# Design review: a nanobody against a Staphylococcaceae transcriptional regulator

Target, a transcriptional regulator from Staphylococcaceae: MNTQFSVSIHILTLLATEKEPVSSQYIADSINSNATLVRKICRYLRDGHYIQSSQGISGYSLSSSANEIHLGDLYQLIFSETMHFAKIHKDTNQHCHVGKNISHALDEIYSEVDTTIINKLNTYTIQSVIDHF

Starting nanobody, numbered sequentially along the chain: QVQLVESGGGLVQPGGSLRLSCAASGFTISNYTMTWVRQAPGKGPEWIAVIYKSDRTNRTDSTKGRFTISRDNAKNTLYLQMTSLKPEDTALYYCAKFVVGENALKYRGPGTQVTVSS

Predicted structure:
């Protein structure tokens, strides 16, 4: 389990509480991390249209209000390349009854868990994170 | 084989409406985040709207209130309902599978042309 999702929430929360555009250095300092991770996550958030940087204005700002940014949508953005919340092992023994069928069975079970995670996270917004301070 | 095929484009007058369709085969669209992207002549690709696995949506400000993304999971089909069309909406419209950090057009169909002209 990586920290990209929690860092994404941190960045969006920071932008939601600041009155002016926030520089990448300020973000890196707040997270206590390096600029490489910040650039990667900011790129993802820009790809998802959650943040913007304007010509002539240094730094980032939100593209939506904090109460419109749902955590389940953000989760789906950050993990858009992965199919499930956890990995399923591949290339199992096709001559074994369990080995032949396990991937399909777990795919179905994990899809239900994925839906549960997304739906629960979507009951929270970036404003919800602020409200938990 | 994995395919996305857009349809429903055409010539329409300003103020008109169109519904674009995107038929998917070889994969189940409800398992992925799906998007519409357009490309006007001589311009780079422009993201329009996204629909998440949860069916929640987001869209670009320039089409807010005019364009609505949706899908019918039983038909494995993505839609873009366009209203109040303007000449600046003239573009080739692509349906695509969204993957963060990837080129917006990497996992797309061939597109359907929308032309808004008097």
């Amino acid at each position: 389990m990586n920290t990209q999702f929690s860092v994404s929430i941190h960045i969006l929360t920071l932008l939601a509480t600041e009155k002016e555009p926030v520089s990448s250095q300020y973000i890196a300092d707040s997270i206590n991390s390096n600029a490489t991770l910040v650039r990667k996550i900011c790129r993802y958030l820009r790809d998802g249209h959650y943040i913007q940087s304007s010509q002539g204005i240094s730094g980032y700002s939100l593209s939506s209000s904090a109460n419109e940014i749902h955590l389940g949508d953000l989760y789906q953005l950050i993990f858009s390349e992965t199919m499930h919340f956890a990995k399923i092992h591949k290339d199992t023994n096709q001559h074994c009854h369990v080995g032949k069928n396990i991937s399909h069975a777990l795919d179905e079970i994990y899809s239900e868990v994925d839906t549960t995670i997304i739906n629960k996270l979507n009951t929270y917004t970036i404003q919800s994170v602020i409200d938990h301070f | 084989q994995v395919q996305l095929v857009e349809s429903g484009g055409g010539l329409v007058q300003p103020g008109g409406s169109l519904r674009l369709s995107c038929a998917a085969s070889g994969f189940t669209i409800s398992n992925y985040t799906m998007t519409w992207v357009r490309q006007a002549p001589g311009k780079g690709p422009e993201w329009i709207a996204v629909i998440y696995k949860s069916d929640r949506t987001n869209r670009t400000d320039s089409t807010k209130g005019r364009f609505t993304i949706s899908r019918d999971n039983a038909k494995n089909t993505l839609y873009l309902q366009m209203t109040s069309l303007k000449p600046e909406d003239t573009a080739l419209y692509y349906c695509a599978k969204f993957v963060v950090g990837e080129n917006a057009l990497k996992y797309r169909g061939p597109g359907t042309q929308v032309t808004v002209s008097s």

All structures and binding outcomes described here were computed rather than measured.

## 1. T33L

Grafting T33L onto the starting design greatly improved its predicted grip on the target. In CDR1, threonine had only grazed target Q76, whereas leucine rested against it. The longer nonpolar side chain probably filled space beside this target helix. This design became the current lead.

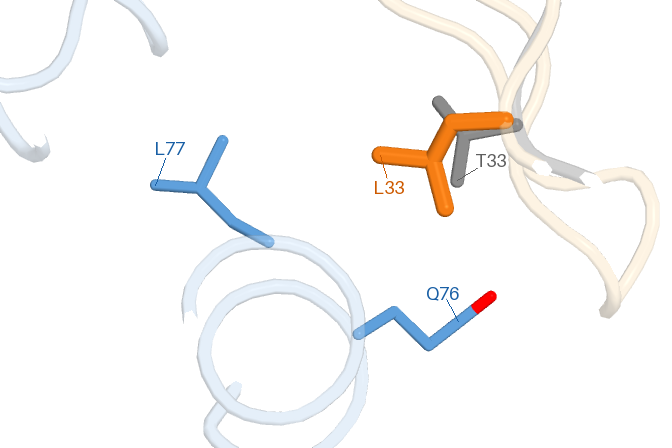
T33L, with the old side chain in gray, the new one in orange and target Q76 and L77 in blue. Each close-up shows one of several predicted models, with close polar atoms joined by dashes; the description keeps to bonds found in a majority of the models.

## 2. L33Y+Y52F

The L33Y+Y52F variant was predicted to bind less avidly than the current lead. Binder Y33 lay against target L77 instead of Q76. In CDR2, F52 still touched target Y50 but, lacking a hydroxyl, no longer hydrogen-bonded to it. Binder K53 and G101 also lost contacts. Either mutation could have been responsible, and neither was kept.

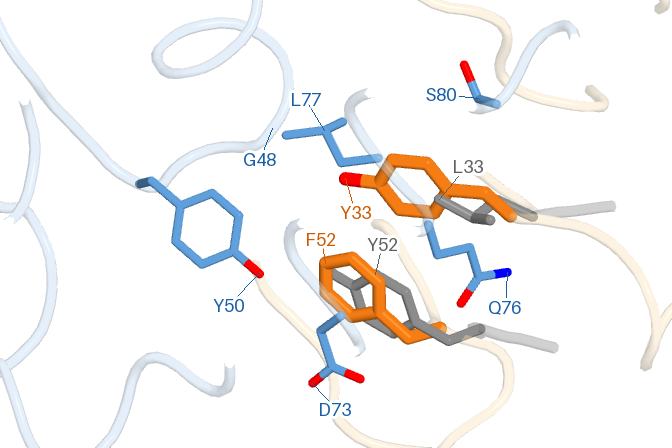
L33Y+Y52F with target Y50, D73, Q76 and L77.

## 3. L33Q+Y52R

The computed affinity conferred by L33Q+Y52R exceeded that of the current lead. The pose shifted, and binder Q33 hydrogen-bonded to the backbone of target G48. Binder R52 bonded to the backbone of target G48 and H49, replacing the tyrosine's bond to Y50. Flexible hydrogen-bond donors may have suited this helix end, where backbone groups can be exposed. Both mutations were carried forward.

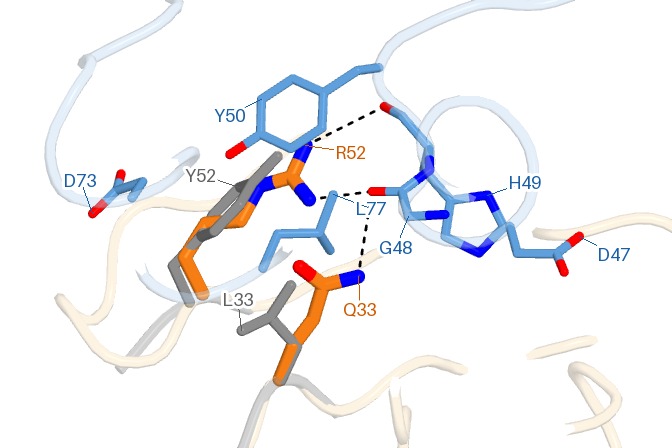
L33Q+Y52R near target G48, H49, Y50 and D73, with the old binder laid onto the new pose.

## 4. R52F

Modeling suggested that, upon R52F, the binder lost much of its affinity. Phenylalanine stayed against target Y50 and D73 but could not reproduce arginine's bonds to the G48 and H49 backbone. The pose moved, and binder Q33 switched from target G48 to Q76, suggesting that Q33 and R52 had worked as a pair. R52 stayed.

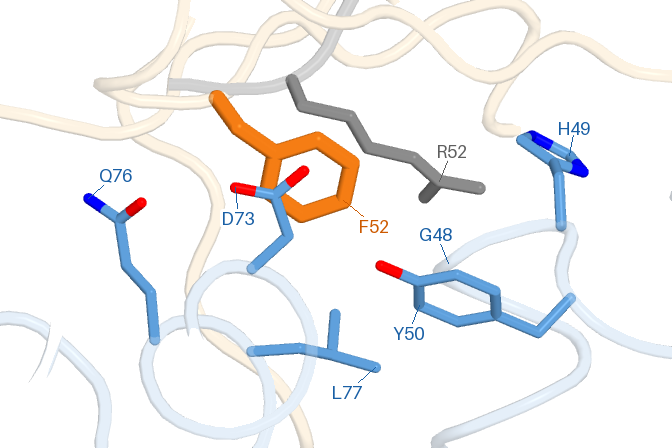
R52F with target G48, H49, Y50 and D73.

## 5. Y32A+R52K+K53G

With Y32A+R52K+K53G, the binder's predicted hold on the target loosened. Binder K52 kept the positive charge but lost the bonds to target G48 and H49, so charge alone seemed insufficient. In a shifted pose, binder G53 made a backbone hydrogen bond to target Q76 but gave up lysine's salt bridge to E81. Binder position 32 remained peripheral. The current lead stood.

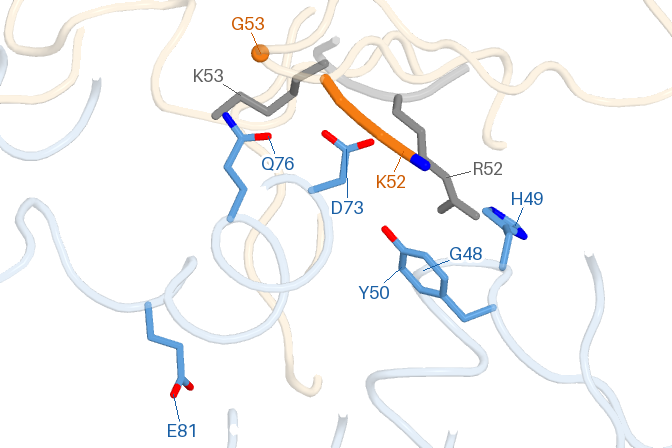
R52K+K53G with target G48, H49, D73, Q76 and E81.

## 6. K53Y+D55G

Adding K53Y+D55G to the current lead improved its modeled grip. In CDR2, Y53 gave up the salt bridge to target E81 but stayed against Q76 and reached I118, a plausible nonpolar partner for its ring. Binder position 55 had no lasting contact before or after, though glycine may have helped neighboring S54 make its new backbone bond to target D73. The pair was carried forward, with neither mutation's contribution isolated.

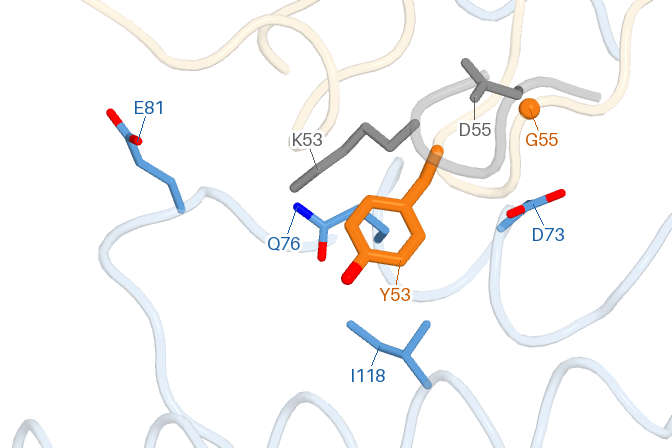
K53Y+D55G with target D73, Q76, E81 and I118.

## 7. Q33L+Y53K

The Q33L+Y53K variant was expected to bind less avidly than the current lead. Leucine lost glutamine's bond to the target G48 backbone and only brushed G48 and L77, while lysine did not reach target I118. Either loss could have mattered, and the design was set aside.

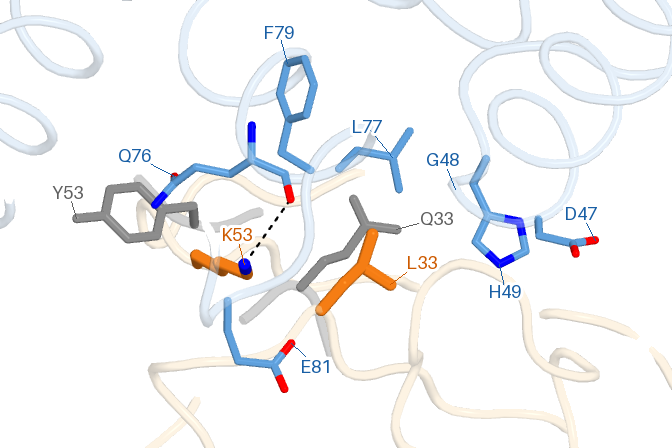
Q33L+Y53K with target G48, Q76, L77 and E81.

## 8. Q33L+R52Y+A104S

The predicted affinity of Q33L+R52Y+A104S trailed that of the current lead. Binder Y52 preserved the bonds to the target G48 and H49 backbone, but L33 lacked glutamine's bond, and S104 in CDR3 lost alanine's contact with target D47. The salt bridge from binder R56 to target D73 also disappeared. The cost could not be assigned to one mutation, and none was kept.

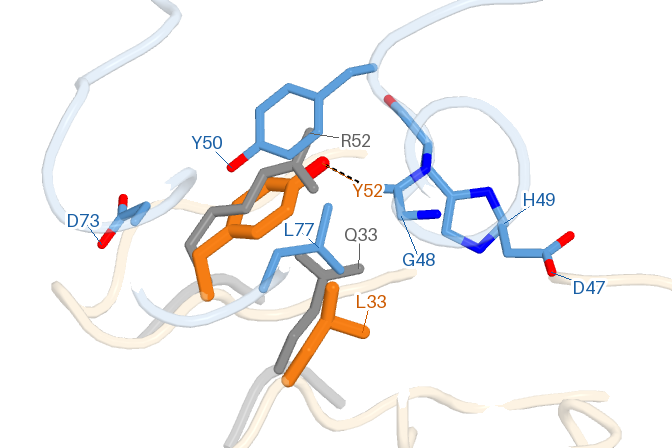
Q33L+R52Y with target G48, H49, Y50 and D73.

## 9. N31S+Q33L+R52F

Modeling suggested that, upon N31S+Q33L+R52F, the binder gained affinity. In a shifted pose, binder L33 settled against target Q76 and L77, and binder F52 against target Y50 and D73. The mutated positions lost their hydrogen bonds, and S31 in CDR1 only skimmed target Q76. However, binder W47 and Y53 gained backbone bonds to target H49 and Q76, respectively.

R52F alone had been very costly in design 4, so its effect apparently depended on its neighbors, with nonpolar packing perhaps replacing the polar network here. This design became the current lead.

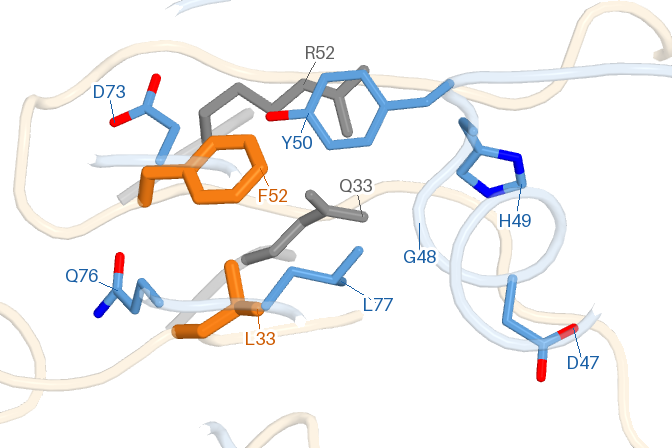
Q33L+R52F with target Y50, D73, Q76 and L77.

## 10. L33F+N103S

With L33F+N103S, the computed hold on the target loosened sharply. Binder F33 met target Q76 and L77 as leucine had, while S103 in CDR3 lost only a faint contact with target E81. Binder F98 parted from target G48. Crowding by the larger ring was possible, but the contacts did not explain so large a drop. Both mutations were discarded.

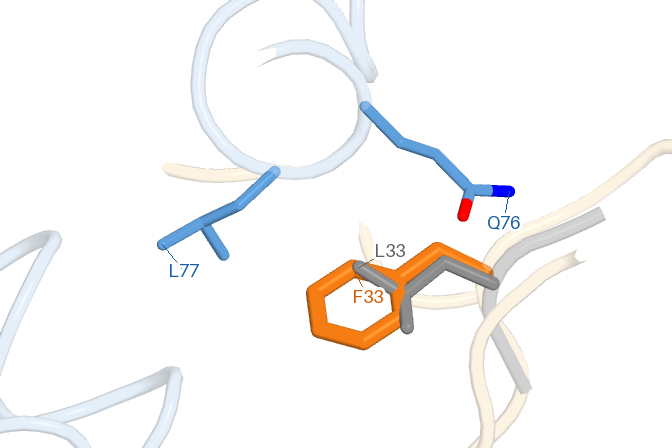
L33F with target Q76 and L77.

## 11. R59H

Introducing R59H into the current lead left its predicted grip essentially unchanged. Both side chains at this CDR2 position merely grazed target H49, consistent with a minor role. R59 was retained.

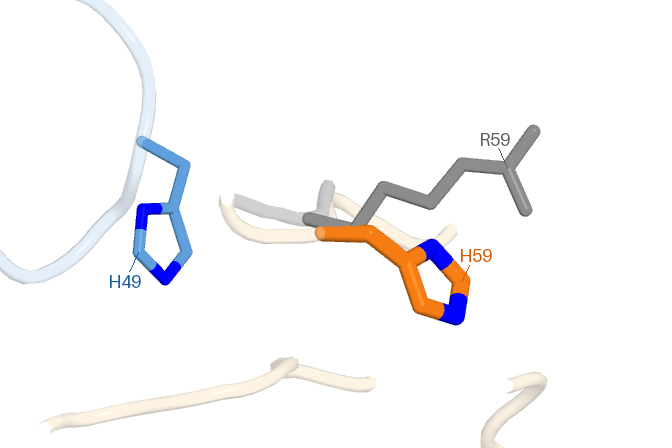
R59H with target H49.

## 12. Y32F

The Y32F variant was predicted to bind about as well as the current lead. Either ring made only marginal contact with target Q76, so the hydroxyl appeared dispensable in this pose. Y32 was retained.

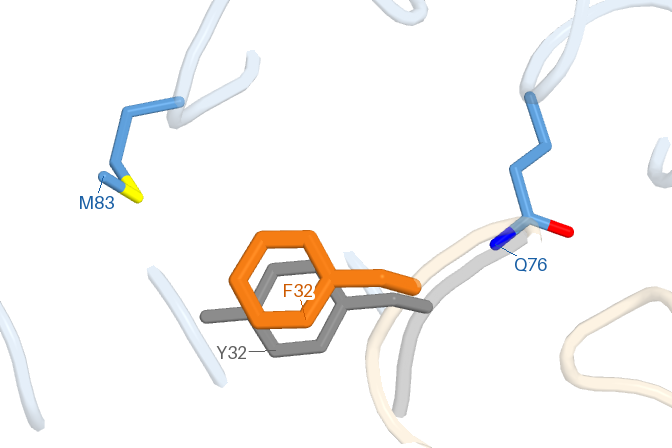
Y32F with target Q76 and M83.

## 13. R56S+N58W+F98Y

The modeled affinity of R56S+N58W+F98Y fell far below that of the current lead. Binder S56 hydrogen-bonded to target D73 but lost arginine's salt bridge and its bonds to H70 and N122. Binder W58 lay against target H49 without asparagine's bond to the G48 backbone. In CDR3, Y98 kept contact with target L77 but lost D47 and G48. These losses probably added up, and the current lead stood.

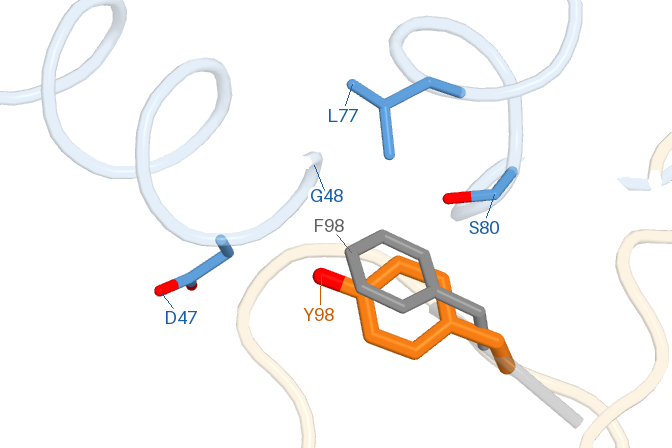
F98Y with target D47, G48, L77 and S80.

## 14. L33R+F98N+V100D

Modeling suggested that, upon L33R+F98N+V100D, the binder lost a great deal of affinity. Binder R33 still met target Q76 and L77, but N98 lost the ring's contacts with target D47, G48 and L77. Binder D100 lost valine's contact with target Y44 and its backbone bond to S80. Polar replacements probably suited this partly nonpolar surface poorly, and none was kept.

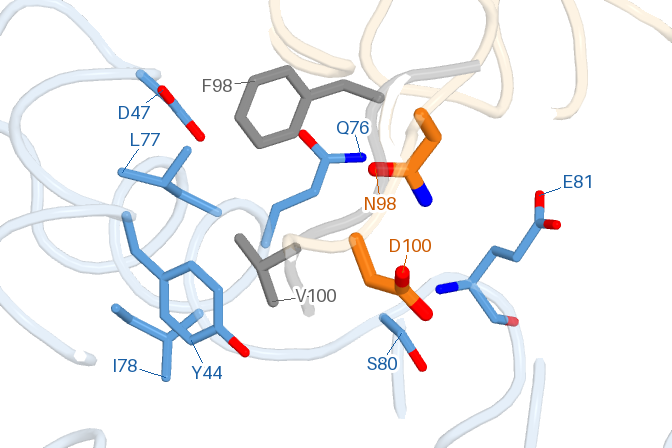
F98N+V100D with target Y44, D47, L77, S80 and E81.

## 15. R56L

With R56L, the binder's predicted hold loosened. Leucine remained against target H70 but could form neither the salt bridge to D73 nor the hydrogen bonds to H70 and N122. As a single mutation, it pointed to the value of arginine's charged tip. R56 stayed.

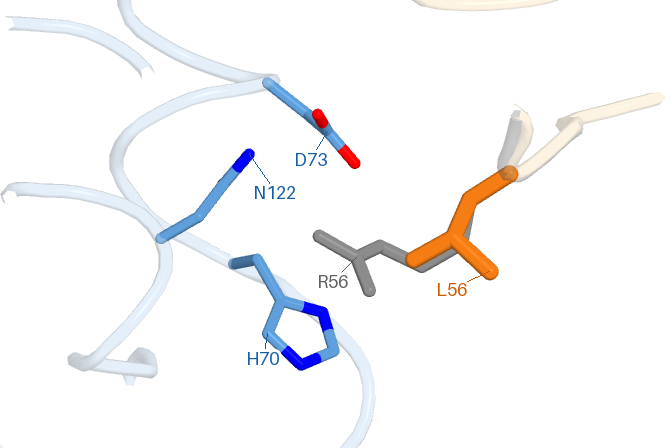
R56L with target H70, D73 and N122.

## The best design and what the predictions favored

Design 9 ranked best, with predicted binding far better than that of the start, from which it differed by N31S+T33L+Y52F+K53Y+D55G.

Final sequence: QVQLVESGGGLVQPGGSLRLSCAASGFTISSYLMTWVRQAPGKGPEWIAVIFYSGRTNRTDSTKGRFTISRDNAKNTLYLQMTSLKPEDTALYYCAKFVVGENALKYRGPGTQVTVSS

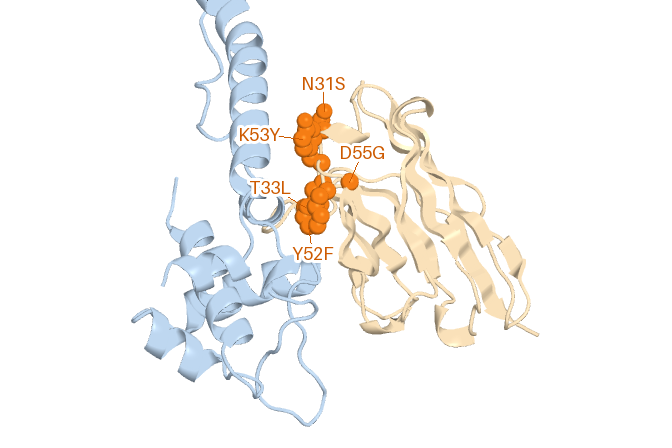
The final complex, with the target in pale blue, the binder in pale orange and side chains that differ from the start as orange spheres.

The predictions favored leucine at binder position 33, against target Q76 and L77, together with F52 against target Y50 and D73. Binder Q33 with R52 offered a polar alternative directed at the target G48 and H49 backbone, so these positions were best judged together. Elsewhere in CDR2, the predictions favored aromatic Y53 alongside G55, and arginine at 56 to engage target H70, D73 and N122.

In CDR3, nonpolar F98 and V100 covered target L77 and Y44, though neither was varied alone. Hydrogen bonds from binder W47, S54 and N58, and contact between binder V99 and target E81, completed a confidently predicted interface. Binder positions 32 and 59 tolerated the single mutations tried.

The predictions argued against removing R56, or replacing R52 alone with phenylalanine while Q33 remained. They also disfavored designs with an aromatic residue or arginine at 33, or more polar residues at 98 and 100, although that evidence came only from combined mutations.